# Nanobody edits against a Paenibacillus dehydrogenase domain protein

The target is a dehydrogenase (DH) domain-containing protein from Paenibacillus.

Target sequence: MSIFRLESFEYGPIDSRYIQSVDVIMQNLGPKTFDALIQGFHASGLFHLSLYALQKFPEPGSTITINNILTHNIPFSLQIVTNTNTTAYTAITVYAKNNGVLVAMFSQNEFLLFDPN

Starting nanobody, numbered sequentially rather than by an antibody scheme: QVQLQESGGGLVQPGGSLRLSCAASGLTSSIAFMGWFRQAPGKEREFVAMIEWDDGDTDYADSVKGRFTISRDNGKNTVYLQMDSLKPEDTAVYYCAAFTLIELPRGIPSVLESWGQGTQVTVSS

Backbone model:
Amino acid sequence: MSIFRLESFEYGPIDSRYIQSVDVIMQNLGPKTFDALIQGFHASGLFHLSLYALQKFPEPGSTITINNILTHNIPFSLQIVTNTNTTAYTAITVYAKNNGVLVAMFSQNEFLLFDPN
Amino acid sequence: QVQLQESGGGLVQPGGSLRLSCAASGLTSSIAFMGWFRQAPGKEREFVAMIEWDDGDTDYADSVKGRFTISRDNGKNTVYLQMDSLKPEDTAVYYCAAFTLIELPRGIPSVLESWGQGTQVTVSS
Repeated sequence: MSIFRLESFEYGPIDSRYIQSVDVIMQNLGPKTFDALIQGFHASGLFHLSLYALQKFPEPGSTITINNILTHNIPFSLQIVTNTNTTAYTAITVYAKNNGVLVAMFSQNEFLLFDPN
Repeated sequence: QVQLQESGGGLVQPGGSLRLSCAASGLTSSIAFMGWFRQAPGKEREFVAMIEWDDGDTDYADSVKGRFTISRDNGKNTVYLQMDSLKPEDTAVYYCAAFTLIELPRGIPSVLESWGQGTQVTVSS
């Protein structure tokens, strides 16, 4: 199980003041189906929760797109939890938008990776 | 690039056996997994079997479980498909594939697919 976390705060390297919404694209690059849980948090609590099965590569369901997760120009964290034993087969891309205009793109290199106990 | 050369196809009676081979050459150090797919006339290509390169873990289509075995030659870049208890439904062109993890610009992970030319397997009484 792997945890990917993207943190956005005011005046940070990922500056929440310019991010109204995000689009998330996930791809399973590997030979086995796995699940991904997507969570969004503000200081006030959870604002997004969804769960997807990503089919094995190269099946059509190996790519999942989640459009327009609203983050409201305030600090947020985006957390993706996978039930696979390796991160080598997980690709995550995030497009940050403000009023429908793309302001940034983040790859999984921008996420902090955590190994759960 | 990875180049794949398949061999071992042929004509066999129902209940018979065949062993397919797939030799990988070229830039093989970054292969993540390899597998076999098949395509019967008038049908879409379907998954048959897969092997992960580093740990040797395998997976199979339900239709071939218990009859087909994928394996890898130790220290070489060759995979095999042992096909036992063959049925007329197994008649198809069998393709070997190799899947290489690559990095696109901006650090985006992706997969490069390499495919063999295919080998015909015919199971007929």

None of these binders was made or assayed, and all structures and binding effects are computed predictions.

## Around the target's Leu29–Lys32 loop and Ala91

Step 1 applied p.Asp57Ile and p.Gly107Tyr to the starting design, the first reference, and gave a far poorer predicted binder. The binder's Asp57, in CDR2, had formed a salt bridge with target Lys32, while Gly107, in CDR3, only grazed target Ser107 and Asn109. Isoleucine cannot pair with a charge, and tyrosine adds bulk, but the variant could not be placed reliably and the cause remained open.

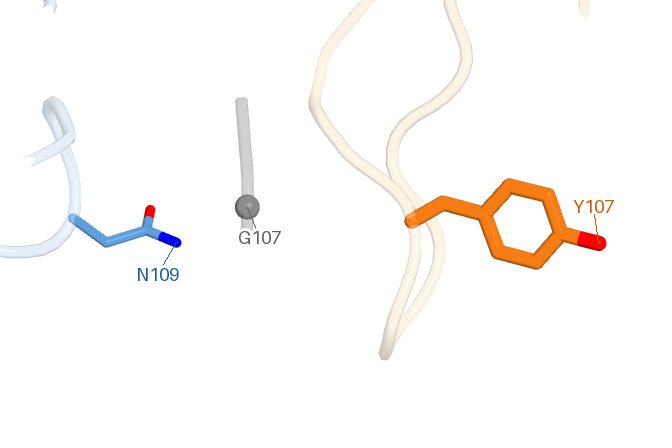
The edit p.Gly107Tyr overlaid on the reference pose near target Asn109, with the old side chain gray, the new one orange and the target blue. Here and below, any dashes link polar atoms that lie close in one sampled model; only those that persist from model to model count as bonds in the text.

In step 2, p.Phe33Leu with p.Gly107Asp ranked far lower. The binder's Phe33, in CDR1, had rested against target Leu29, Gly30, Pro31 and Tyr89. No dependable pose emerged. Leucine may cover that patch less well than a flat ring, or CDR3 may need the backbone freedom of glycine.

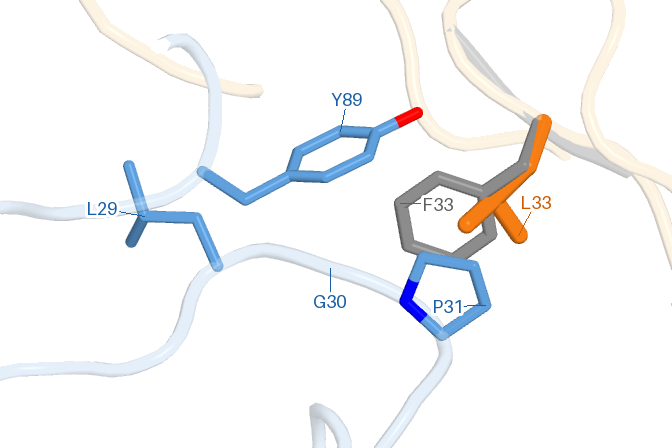
The edit p.Phe33Leu overlaid on the reference pose beside target Leu29, Gly30, Pro31 and Tyr89.

Step 3, p.Glu52Asp with p.Pro109Ala, was predicted to bind much worse. The binder's Glu52, in CDR2, had touched target Pro31 and paired with Lys32, and its Pro109, in CDR3, had sat against target Ala91 and Gln108. Aspartate keeps the charge but shortens the reach, and alanine offers less surface than proline. With the pose uncertain, either could have mattered.

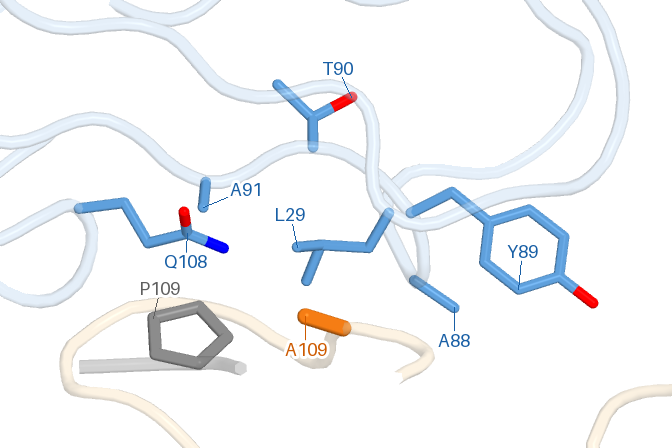
The edit p.Pro109Ala overlaid on the reference pose near target Ala91 and Gln108.

Step 4 combined p.Phe33Tyr and p.Met50Phe, and the result was a better predicted binder. The binder's Tyr33 kept the old ring's contacts and added a hydrogen bond to the backbone of target Leu29. In CDR2, Met50 had touched only target Pro31, whereas Phe50 also reached Lys32. Aromatic rings pack well against proline, and a hydroxyl can engage exposed backbone, so both edits plausibly helped. This variant became the reference.

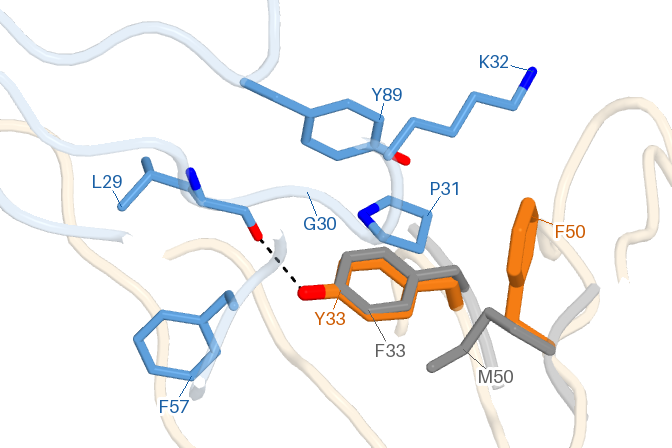
The edits p.Phe33Tyr and p.Met50Phe beside target Leu29, Gly30, Pro31, Lys32 and Tyr89.

## Target Leu29, Phe57 and their neighbors

With p.Tyr33Val and p.Phe99Met, step 5 scored far below the new reference. Valine could offer neither the ring nor the hydroxyl that the binder's Tyr33 presented to target Leu29, and methionine replaced a CDR3 ring that had lain against target Phe57. The loss of aromatic packing was a likely cause, though there was no trustworthy pose to confirm it.

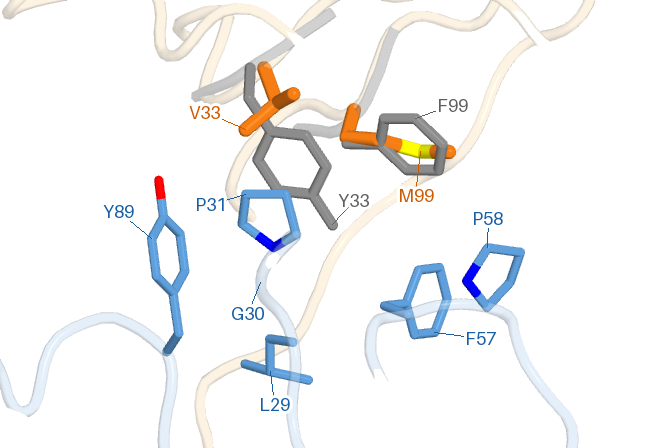
The edits p.Tyr33Val and p.Phe99Met overlaid on the reference pose near target Leu29, Pro31, Phe57 and Tyr89.

Step 6, p.Tyr33Phe with p.Phe99Arg, ranked lower. The binder's Phe33 lost both the hydrogen bond and the packing with target Leu29, while Arg99 took up both and still touched target Phe57.

The pose also shifted. Binder Ala32 met target Tyr89, binder Asp59 paired with target Lys56, and binder Phe50 traded target Lys32 for Phe57. Meanwhile, the binder's Glu52 lost a hydrogen bond to target Tyr89, and its Leu101 left target Leu29. The new contacts apparently did not repay the losses.

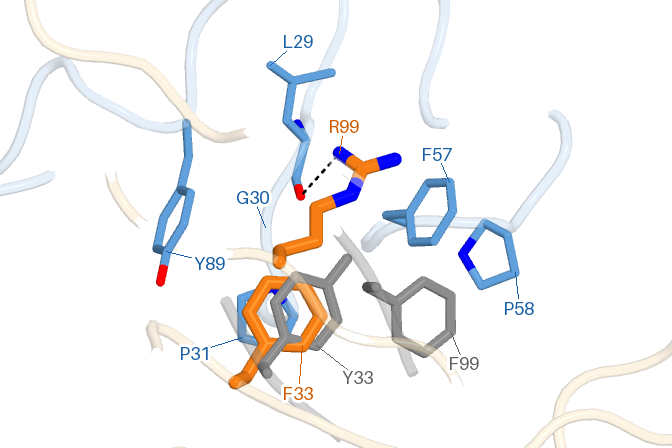
The edits p.Tyr33Phe and p.Phe99Arg near target Leu29, Gly30, Pro31, Phe57 and Tyr89.

The edits of step 7, p.Pro109Trp and p.Ser110Leu, were predicted to destabilize the complex severely. Both enlarged CDR3 residues: Pro109 had fitted against target Ala91 and Gln108, and Ser110 had just brushed target Leu29. Crowding was one possibility, but the model settled on no clear placement.

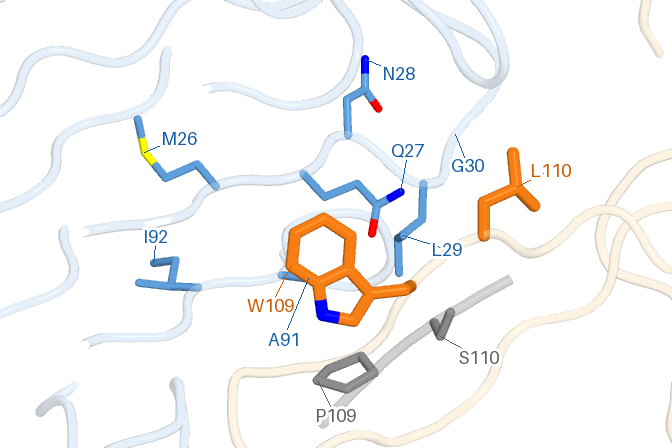
The edits p.Pro109Trp and p.Ser110Leu overlaid on the reference pose near target Asn28, Leu29 and Ala91.

Step 8 paired p.Tyr33Glu with p.Ser110Asp and produced a much poorer predicted binder. Both the binder's Tyr33 and, marginally, its Ser110 had touched target Leu29. Carboxylates are costly to strip of water and may have suited this largely nonpolar patch badly, although the pose was too uncertain to show it.

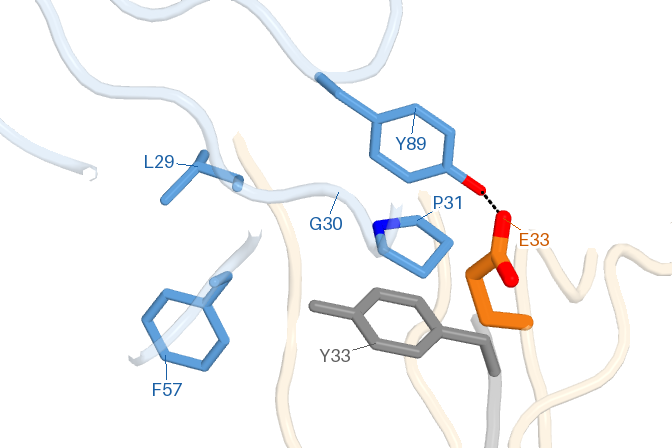
The edit p.Tyr33Glu near target Leu29, Gly30, Pro31 and Tyr89.

In step 9, p.Glu52Ser and p.Pro109Tyr ranked far lower. Serine is uncharged and probably too short to replace the links from binder Glu52 to target Lys32 and Tyr89. Tyrosine brought a large ring to the place proline had held beside target Ala91 and Gln108. No credible pose was available to distinguish these explanations.

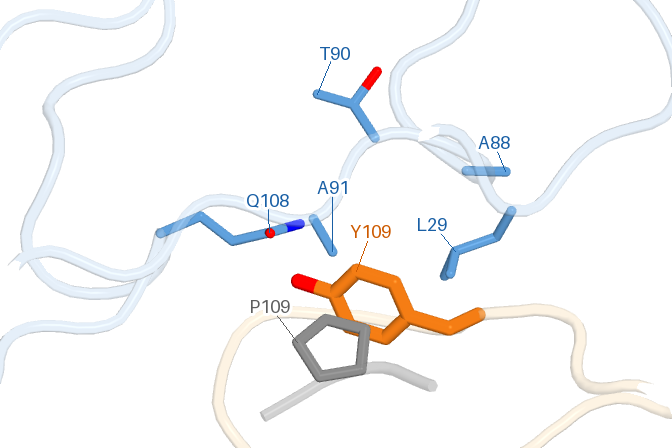
The edit p.Pro109Tyr overlaid on the reference pose near target Thr90, Ala91 and Gln108.

Step 10, p.Leu101Lys with p.Arg106Pro, was predicted to bind far worse. In CDR3, Leu101 had nestled against target Leu29 and Tyr89, but Lys101 only skimmed Ala88 and Tyr89. The binder's Pro106 touched target Met105 as arginine had. The contacts pointed to lost hydrophobic packing at position 101, though proline might also have strained the loop.

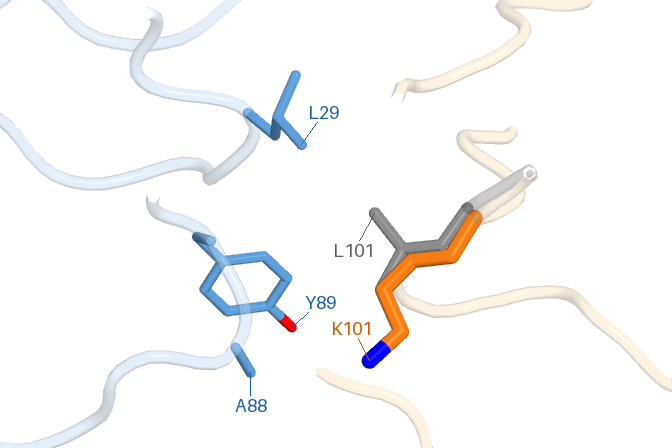
The edit p.Leu101Lys beside target Leu29, Ala88 and Tyr89.

Step 11 introduced p.Phe99Leu and p.Glu113Leu, and scored far below the reference. Both original CDR3 residues had leaned on target Phe57, and the variant yielded no reliable pose. Every replacement of binder Phe99 had accompanied a decline, hinting that ring-to-ring packing mattered more than hydrophobicity alone.

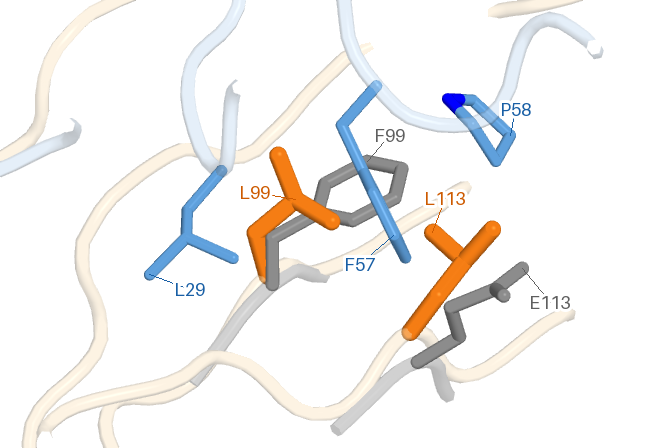
The edits p.Phe99Leu and p.Glu113Leu overlaid on the reference pose near target Leu29, Phe57 and Pro58.

For step 12, p.Tyr33His with p.Phe50Tyr gave a far poorer predicted binder. The binder's His33 retained target Gly30 and Pro31 but lost Tyr89 and Leu29, including the hydrogen bond. Its Tyr50 stayed on target Pro31 and bonded to that residue's backbone, but gave up Lys32. The smaller, more polar histidine ring probably covered too little of the patch, though its effect was not isolated.

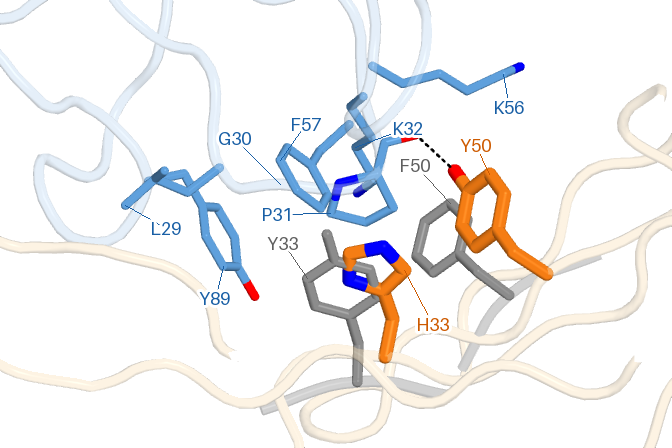
The edits p.Tyr33His and p.Phe50Tyr near target Leu29, Gly30, Pro31, Lys32 and Tyr89.

## The target's Met105 strand and the surrounding loops

Step 13, p.Arg106Asn with p.Glu113Asp, ranked about level with the reference. The binder's Asn106 still touched target Met105, and its Asp113 still touched target Phe57. Neither contact seemed to require the longer side chain, nor did position 106 seem to need a positive charge. The step 4 design remained the reference.

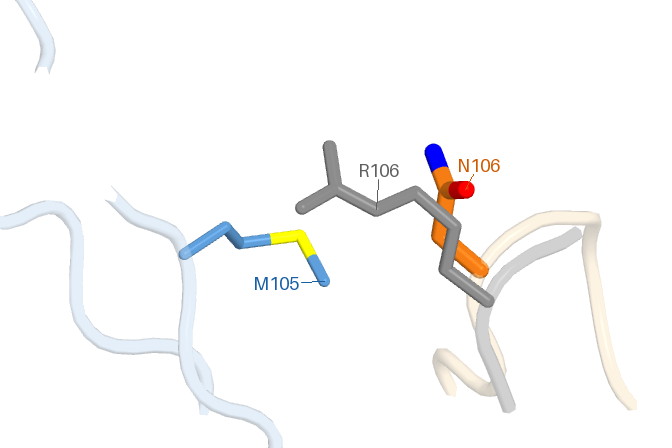
The edit p.Arg106Asn beside target Met105.

In step 14, p.Asp57Ala and p.Ile108Val left predicted binding essentially unchanged, and were not kept. The binder's Ala57 lost the salt bridge to target Lys32. In CDR3, Val108 exchanged isoleucine's packing on target Met105 for glancing contacts with Thr93, Met105 and Ser107. Both interactions appeared dispensable, so the missing salt bridge alone was unlikely to explain step 1.

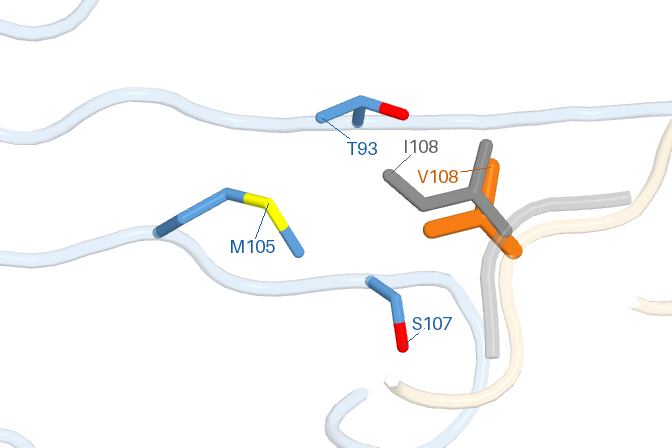
The edit p.Ile108Val near target Thr93, Met105 and Ser107.

Step 15 combined p.Phe50Tyr with p.Pro109Arg and was predicted to stabilize the complex. The binder's Tyr50 kept target Pro31, exchanged Lys32 for Lys56, and formed a hydrogen bond to the backbone of target Phe57. Its Arg109 left target Ala91, kept Gln108, and bonded to the backbones of Thr87 and Thr90.

Long, flexible and rich in hydrogen-bond donors, arginine can reach backbone carbonyls in a way that alanine, tryptophan and tyrosine presumably could not. Tyr50 had made different contacts in step 12, so its value probably depended on its neighbors. The two edits shared the credit and were carried forward.

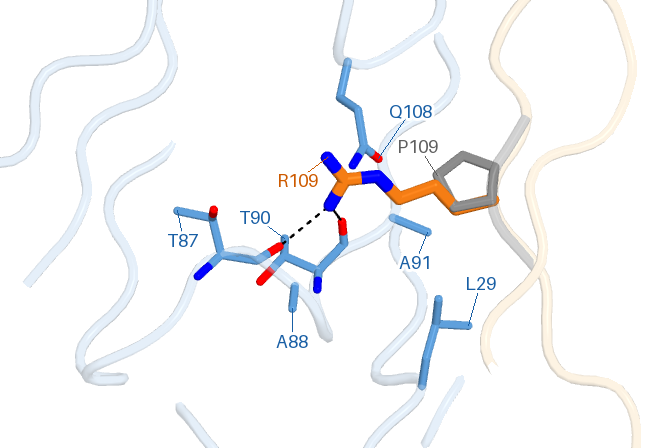
The edit p.Pro109Arg near target Thr87, Thr90, Ala91 and Gln108.

## The whole interface

The best design was that of step 15, carrying p.Phe33Tyr, p.Met50Tyr and p.Pro109Arg relative to the start. It ranked far higher than the starting nanobody, and its interface was predicted with moderate confidence.

Final sequence: QVQLQESGGGLVQPGGSLRLSCAASGLTSSIAYMGWFRQAPGKEREFVAYIEWDDGDTDYADSVKGRFTISRDNGKNTVYLQMDSLKPEDTAVYYCAAFTLIELPRGIRSVLESWGQGTQVTVSS

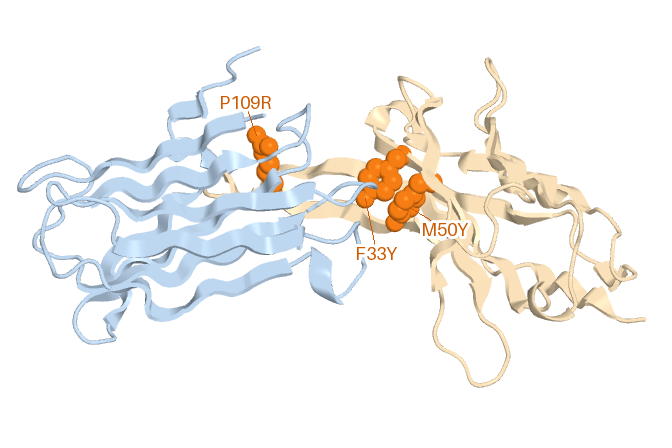
The final complex, with the target pale blue, the binder pale orange and the side chains that differ from the start as orange spheres.

Because the edits came in pairs, preferences at single positions remained inferences. The predictions favored aromatic and hydrophobic cover over target Leu29, Pro31, Phe57 and Tyr89, supplied by the binder's Tyr33, Tyr50, Phe99 and Leu101. They also favored side chains that bonded to target backbone: Tyr33 to Leu29, Tyr50 to Phe57, and Arg109 to Thr87 and Thr90.

Binder Glu52, beside target Pro31 and Tyr89, seemed to need its length. The binder's Phe37, Phe47 and Val111 packed on target Pro58, Lys56 and Leu29/Phe57 respectively, but were never varied. Binder positions 57, 106, 108 and 113 tolerated certain smaller residues.

The predictions disfavored binders with an aliphatic, acidic or histidine residue at 33, a shorter side chain at 52, no ring at 99, lysine at 101, proline at 106, or alanine or a large aromatic at 109. They also favored leaving the binder's Gly107 and Ser110 small.